# Side-chain replacements in a nanobody against a PqqD family protein

The target was a bacterial PqqD family protein with the sequence: MKITFSDCVVVPDGVLISQLQQESVILNLESEAYFGLDDVGTRFLTVLTSSDSIAAAYEKLRAEYDVDAEVLRRDILDLVDKLIDQGLLIHT

The starting nanobody, numbered sequentially rather than by an antibody scheme, was: QVQLVESGGGLVQAGDSLRLSCAASGLSIAFYNLGWFRQAPGREREFVASIAKGFSTSYGTDSVKGRFAISRDNAKNTMYLQMNSLKPEDTAVYYCAASREEPTGLDWDYWGQGTQVTVSS

A model of the two together, with the target as the first chain:
């Protein structure tokens, strides 16, 4: 099932996020998979998980990045898709 | 005009370490998928490791896993390949590459000119 902009994302139980400075590490305790996010990826995740929807997160991020609107939409959805595929996010 | 320029190659002994750099101009690496490839004489260019947009961790092949690591520094617009425990089999020209969309195989948007790494026994 494809994620839509009206969806909301949350960090599931059993996933730990540790942020140092502007980067972060995400660990799935069950699978022992980990991923590091750079400063852009970390900011995307922070805004995504603190917003009521992906659409709300997009509006906040659009004010922070000077990129084309369609490019930003694609980059946000790409990140969400990858994190969901790895069990590091779930949509609701 | 987009340019990717590798540096840091050279001649080293087996067991040594090297760090390759890929400096980008004409694009912001923060919004690109990045990769390293290598080509030994008489062989096809092969994938070494890659790092996706928004990530600081990378994927590499089994032959280099645990020995090589990609990193990116978005502020310096540069990515790196840290190569440890080098073996003569790692001798090759190393290329950096960048792509807007997730690429398949060798279908990347931009390539550097390559830097030679030679590992003697």
């Amino acid at each position: 099932m494809k994620i839509t902009f009206s969806d909301c994302v949350v960090v599931p139980d059993g996933v730990l996020i540790s942020q140092l400075q502007q980067e972060s590490v995400i660990l799935n305790l069950e699978s022992e998979a980990y991923f590091g996010l750079d400063d852009v990826g970390t900011r995307f995740l922070t805004v995504l998980t603190s917003s009521d929807s992906i659409a709300a997160a997009y509006e906040k991020l659009r004010a922070e990045y000077d990129v084309d609107a369609e490019v930003l939409r694609r980059d946000i959805l790409d990140l969400v898709d990858k994190l969901i595929d790895q069990g590091l996010l779930i949509h609701t | 005009q987009v340019q990717l320029v590798e540096s840091g190659g050279g001649l080293v002994q087996a067991g040594d370490s090297l760090r390759l750099s890929c400096a980008a101009s004409g694009l912001s690496i923060a919004f690109y998928n990045l990769g390293w490839f290598r080509q030994a004489p008489g062989r096809e260019r092969e994938f070494v490791a890659s790092i996706a947009k928004g990530f600081s961790t990378s994927y590499g092949t089994d032959s280099v896993k645990g020995r090589f690591a990609i990193s990116r520094d978005n502020a310096k617009n540069t990515m790196y390949l840290q190569m440890n425990s080098l073996k003569p089999e790692d001798t090759a020209v190393y290329y950096c590459a960048a792509s807007r969309e997730e690429p398949t195989g060798l279908d990347w948007d931009y390539w550097g000119q390559g830097t030679q790494v030679t590992v003697s026994s």

All structures and effects on binding were predicted by computer, not measured.

## Trial 1: A52→S/R100→K

A52→S/R100→K gave a far worse predicted binder than the starting design. Binder A52, in CDR2, had rested against target K82, while binder R100, in CDR3, had formed a salt bridge with target D75. Serine added polarity, and lysine kept the charge in a smaller group. The variant could not be placed reliably on the target, and neither replacement could be blamed alone. The starting sequence remained the working design.

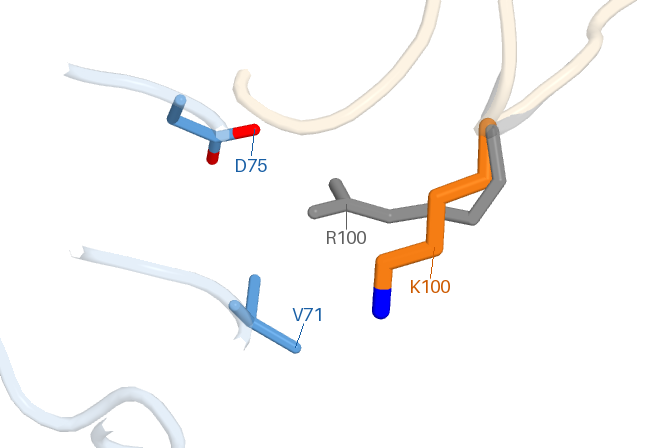
R100→K overlaid on the earlier design's pose, with the old side chain in gray, the new one in orange, and target V71 and D75 in blue. Throughout, dashed lines are the polar contacts of just the one model drawn; some don't hold up in repeat predictions, and the text doesn't count them.

## Trial 2: T57→H

By the model's reckoning, the T57→H variant was a stronger binder than the working design. In CDR2, T57 had made a hydrogen bond to the backbone of G36, on a target strand. Histidine only grazed G36, and binder F55 lost its contact with target F35, so the contacts did not explain the gain. H57 was carried forward.

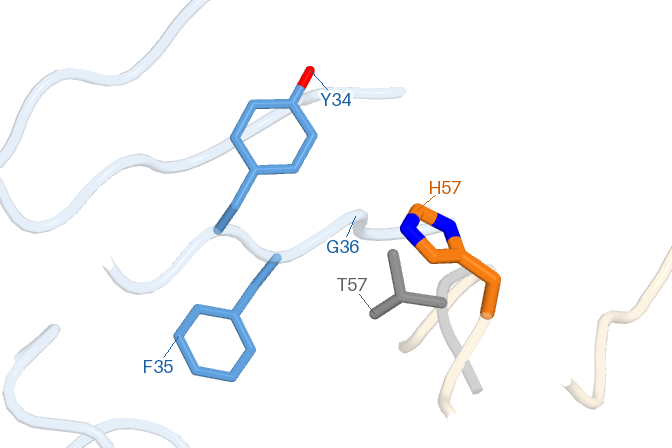
T57→H with target Y34, F35 and G36.

## Trial 3: E102→R

In the E102→R variant, predicted recognition of the target was poorer than in the working design. E102, in CDR3, had formed a salt bridge with target K82, whereas arginine found no lasting partner. Binder A52 also lost contact with K82, although binder F55 regained target F35. The reversal probably cost a useful attraction to the lysine, and E102 was retained.

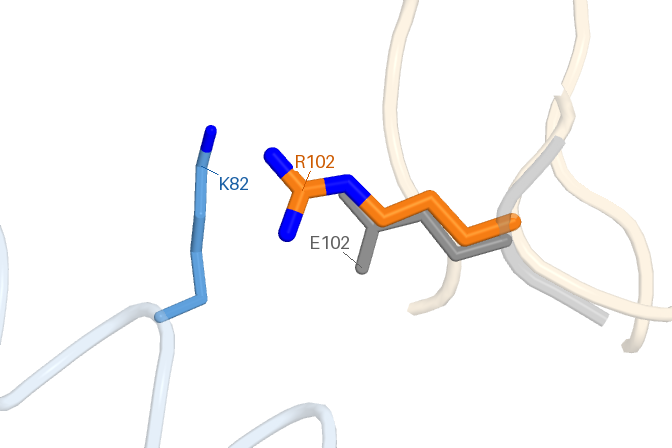
E102→R with target K82.

## Trial 4: F55→I

With F55→I, predicted binding deteriorated sharply relative to the working design. This CDR2 phenylalanine had lain between target L37, on the strand, and L79, K82 and L83. The variant had no dependable binding orientation. Isoleucine is also hydrophobic, but its shorter, branched side chain presumably could not fill the space as the flat ring had. F55 stayed.

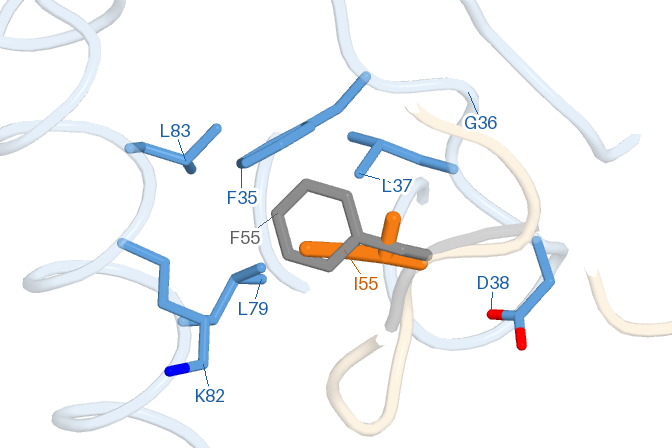
F55→I with target residues including F35, L37, L79, K82 and L83.

## Trial 5: K53→E

K53→E in the binder was predicted to weaken binding to the target greatly. K53, in CDR2, had lain against D75 on a target helix and formed a salt bridge with it. Glutamate would put a negative charge beside that aspartate and the nearby target D78, a likely reason that no convincing complex emerged. The replacement was dropped.

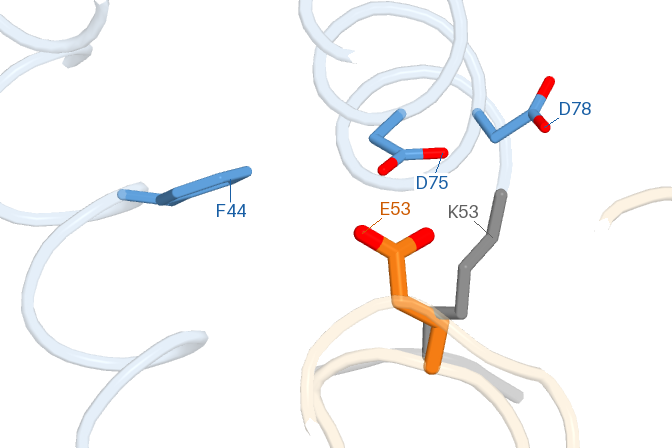
K53→E with target F44, D75 and D78.

## Trial 6: G54→T

When G54→T was applied to the working design, computed binding fell steeply. The backbone of G54, in CDR2, had been hydrogen-bonded to the backbone of target D38. The variant's placement was too uncertain to reveal new contacts. Threonine branches right beside the backbone and carries a hydroxyl group, so it may have strained the loop or suited its surroundings poorly. The working design was unchanged.

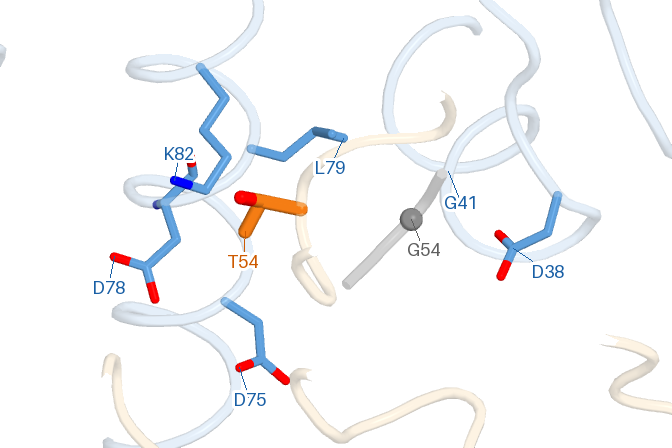
G54→T overlaid on the earlier design's pose, with target residues including D38, G41, D75 and L79.

## Trial 7: S56→M/R100→Y

S56→M/R100→Y gave a far worse predicted binder than the working design. S56, in CDR2, had bonded to the backbone of target G36 through both its own backbone and its hydroxyl, while touching target D38. Methionine lacks that hydroxyl, and tyrosine could not reproduce the salt bridge from binder R100 to target D75. No reliable complex was obtained, and the effects could not be separated. Both replacements were discarded.

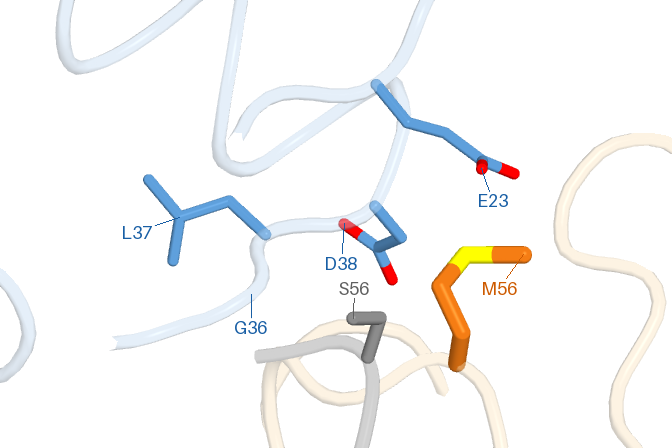
S56→M with target E23, G36, L37 and D38.

## Trial 8: S99→G

The model judged the S99→G variant a stronger binder than the working design. Neither residue at this CDR3 position touched the target consistently. New contacts appeared in CDR2 instead, where binder K53, S56 and H57 met target D78, L37 and Y34, respectively. The flexibility of glycine may have helped the loops settle against the target. G99 joined the working design.

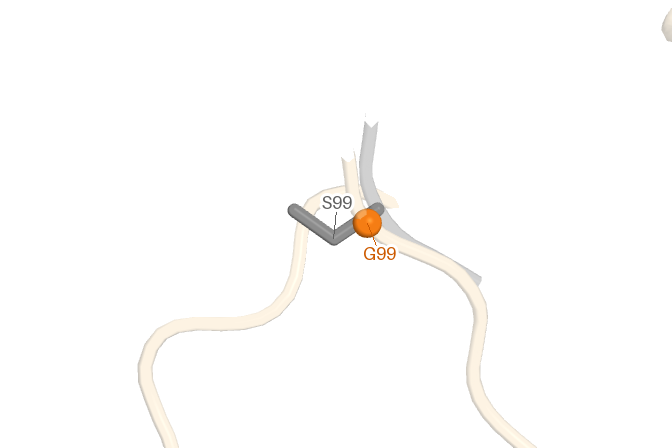
S99→G, with no target residue close enough to be drawn.

## Trial 9: E101→R

In the E101→R variant, modelled recognition of the target was poorer than in the working design. E101, in CDR3, had formed a salt bridge with R74 on the target helix. Arginine made no persistent contact, and binder H57 lost its contact with target Y34. As at position 102, an acidic residue seemed the better match for a basic neighbor. E101 was kept.

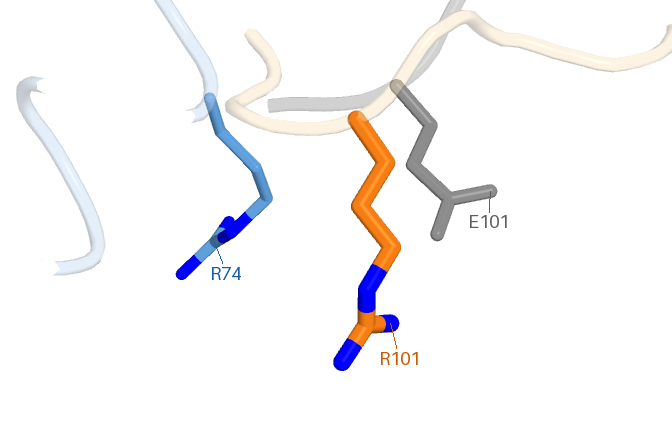
E101→R with target R74.

## Trial 10: G54→F

With G54→F, predicted binding improved over the working design. The backbone hydrogen bond to target D38 survived, and the new ring nestled among target helical residues V40, G41, F44, D75 and L79. Binder A30, F31 and H57 gained contacts with target V40, F44 and F35, respectively. In exchange, binder A52 parted from target K82, and binder K53 lost its packing and salt bridge with target D78.

The ring apparently filled a largely hydrophobic hollow that glycine had left empty. The result with threonine therefore probably reflected its shape or polarity more than a lack of room. F54 was carried forward.

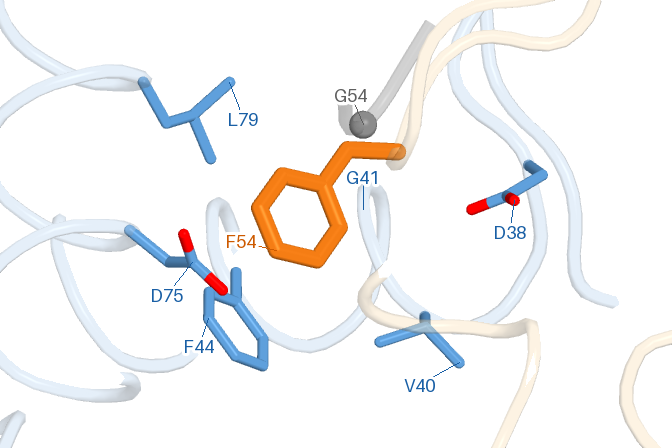
G54→F with target D38, V40, G41, F44, D75 and L79.

## Trial 11: F31→I

F31→I in the binder was computed to weaken binding severely. In CDR1, F31 had touched target F44, Y65 and V67, but isoleucine reached only V67. Binder A30 and framework residue N74 also lost contact with target V40. This aromatic part of the target seemed to need the reach and flat face of a ring, and F31 was retained.

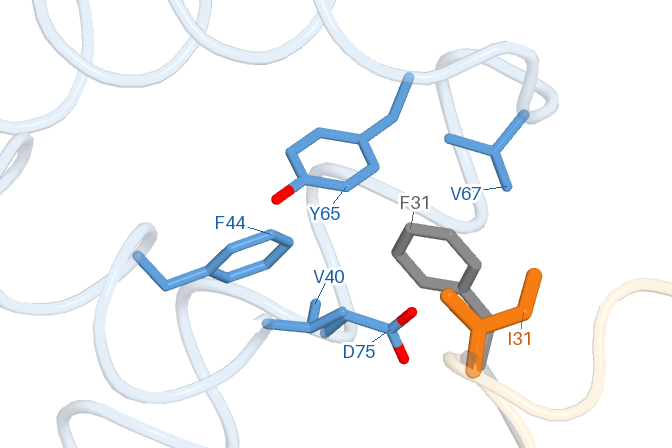
F31→I with target residues including V40, F44, Y65 and V67.

## Trial 12: R100→E

When R100→E was applied to the working design, predicted binding stayed about flat. Arginine had paired with target D75; glutamate instead formed a salt bridge with target R74 and touched V71. Binder E101 gained packing against R74, while binder N74 lost it against target V40. With opposite charges adjacent on the target helix, one pairing plausibly compensated for the other. The replacement was not adopted.

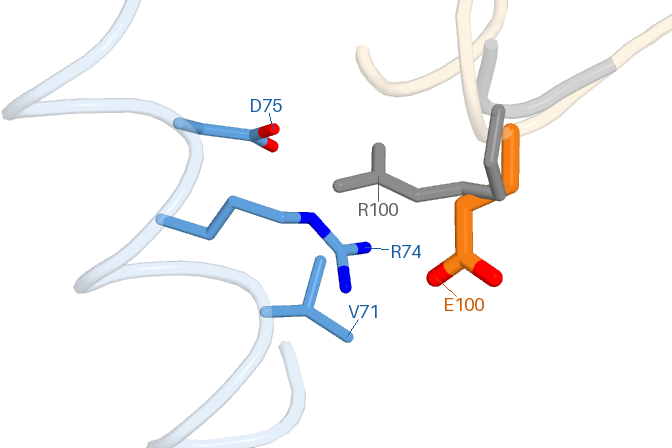
R100→E with target V71, R74 and D75.

## Trial 13: K53→R

K53→R gave essentially no change in predicted binding. Arginine preserved the packing and salt bridge with target D75 and added a bridge to D78, but it also came close to the positive charge of target K82. The added attraction and repulsion may have cancelled. The working design kept K53.

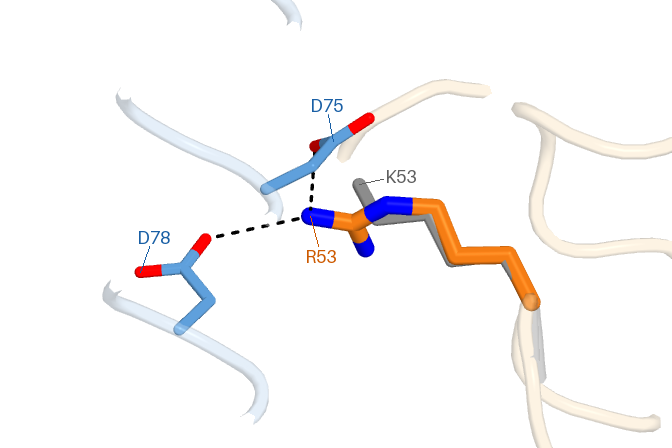
K53→R with target D75 and D78.

## Trial 14: F55→Y

According to the model, the F55→Y variant was a weaker binder than the working design. Phenylalanine had contacted target F35, L37, L79 and K82, of which tyrosine kept only F35. Binder H57 lost its contact with F35 and a hydrogen bond it had by then formed to the target G36 backbone, although binder S56 gained packing against G36. The added hydroxyl probably fitted poorly in this mostly nonpolar space. F55 was retained.

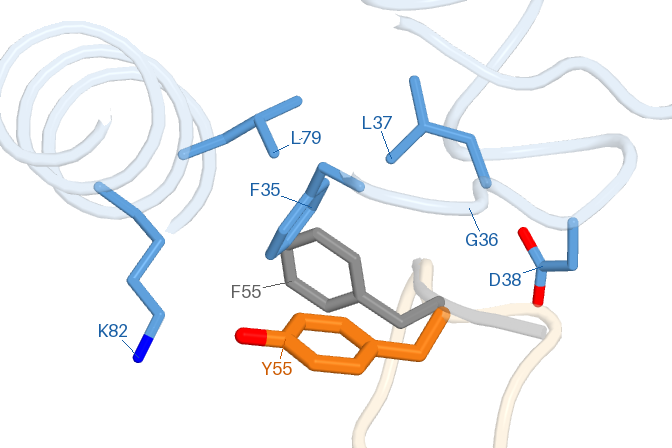
F55→Y with target residues including F35, L37, L79 and K82.

## Trial 15: A30→V

In the A30→V variant, predicted recognition of the target was poorer than in the working design. Both residues at this CDR1 position touched target V40, so valine gained no new partner, and binder N74 lost its own contact with V40. Crowding was a possible cause, though the contacts offered little evidence. A30 stayed.

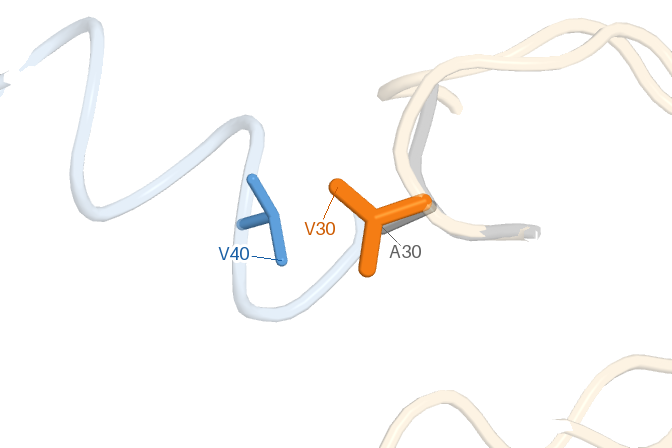
A30→V with target V40.

## Trial 16: R100→A

With R100→A, computed binding held roughly steady relative to the working design. Alanine gave up the salt bridge to target D75 and made no lasting contact in its place. That bridge thus seemed dispensable here, perhaps because binder K53 already paired with D75. This cast suspicion on A52→S and S56→M in the earlier paired trials, although those involved other residues at position 100 and earlier working designs. R100 was left in place.

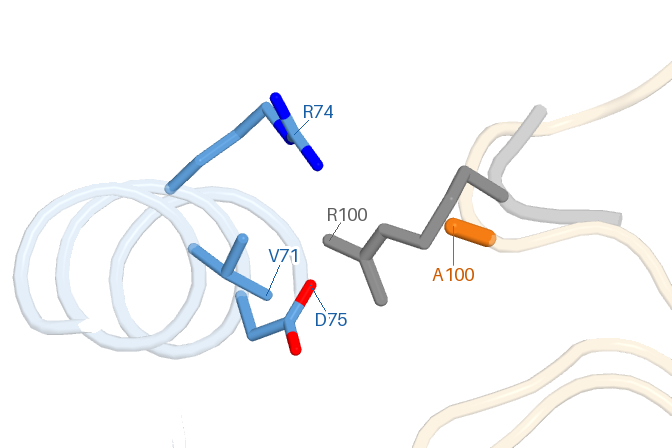
R100→A with target V71, R74 and D75.

## Trial 17: S56→T/S58→T

S56→T/S58→T in the binder's CDR2 was predicted to strengthen binding to the target. T56 kept serine's hydrogen bonds to target G36 and its contact with D38, and added packing against G36 and L37. Position 58 had no consistent target contact before or after, and binder H57 lost its hydrogen bond to G36. The extra methyl group at 56 was a plausible source of the gain, but neither replacement was tested alone. Both were carried forward.

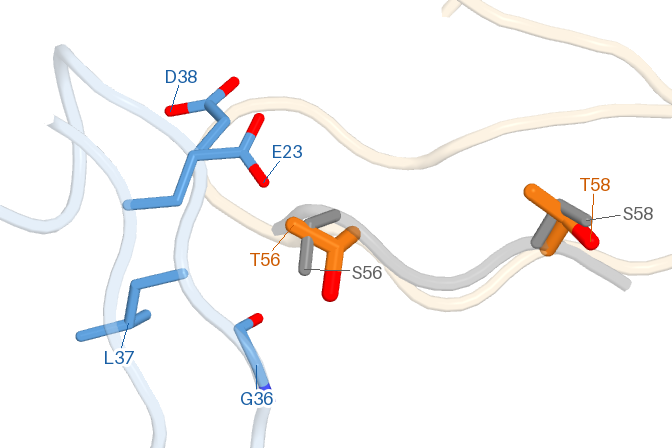
S56→T/S58→T with target E23, G36, L37 and D38.

## The design with G54→F/S56→T/T57→H/S58→T/S99→G

The best design overall combined these replacements. It was predicted to bind far better than the starting nanobody, and its interface was modelled with confidence.

Its sequence was: QVQLVESGGGLVQAGDSLRLSCAASGLSIAFYNLGWFRQAPGREREFVASIAKFFTHTYGTDSVKGRFAISRDNAKNTMYLQMNSLKPEDTAVYYCAAGREEPTGLDWDYWGQGTQVTVSS

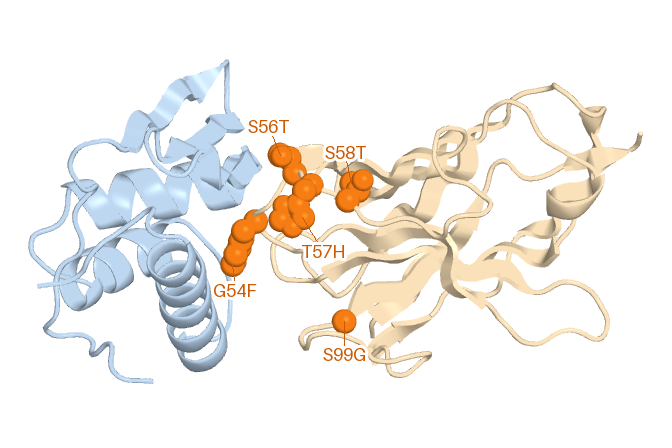
The whole final complex, with the target in pale blue, the binder in pale orange, and the side chains that differ from the start as orange spheres.

## What the predictions favored against this target

The predictions favored an interface built on CDR2 and supported by CDR1, with phenylalanine at binder positions 31, 54 and 55. F31 covered target F44, Y65 and V67, F54 occupied the hollow among the target helices, and F55 spanned target F35, L37, L79 and K82. Backbone hydrogen bonds from binder positions 54 and 56 tied CDR2 to target D38 and G36, and a small hydroxyl-bearing side chain appeared to suit position 56. Threonines at 56 and 58 were favored as a pair. Histidine at 57 and glycine at 99 each helped, for less evident reasons.

Around this core, the predictions favored complementary charges: lysine or arginine at binder position 53 for target D75, and glutamate at 101 and 102, where the salt bridges seen were to target R74 and K82. The latter bridge was absent from the final complex. Position 100 accepted arginine, glutamate or alanine. Binder framework residues R72 and N74 made polar contacts around target D38 but were never varied.

The changes to avoid, by these predictions, were isoleucine at 31 or 55, tyrosine at 55, threonine at 54, valine at 30, charge reversal at 53, 101 or 102, and the pairs A52→S/R100→K and S56→M/R100→Y.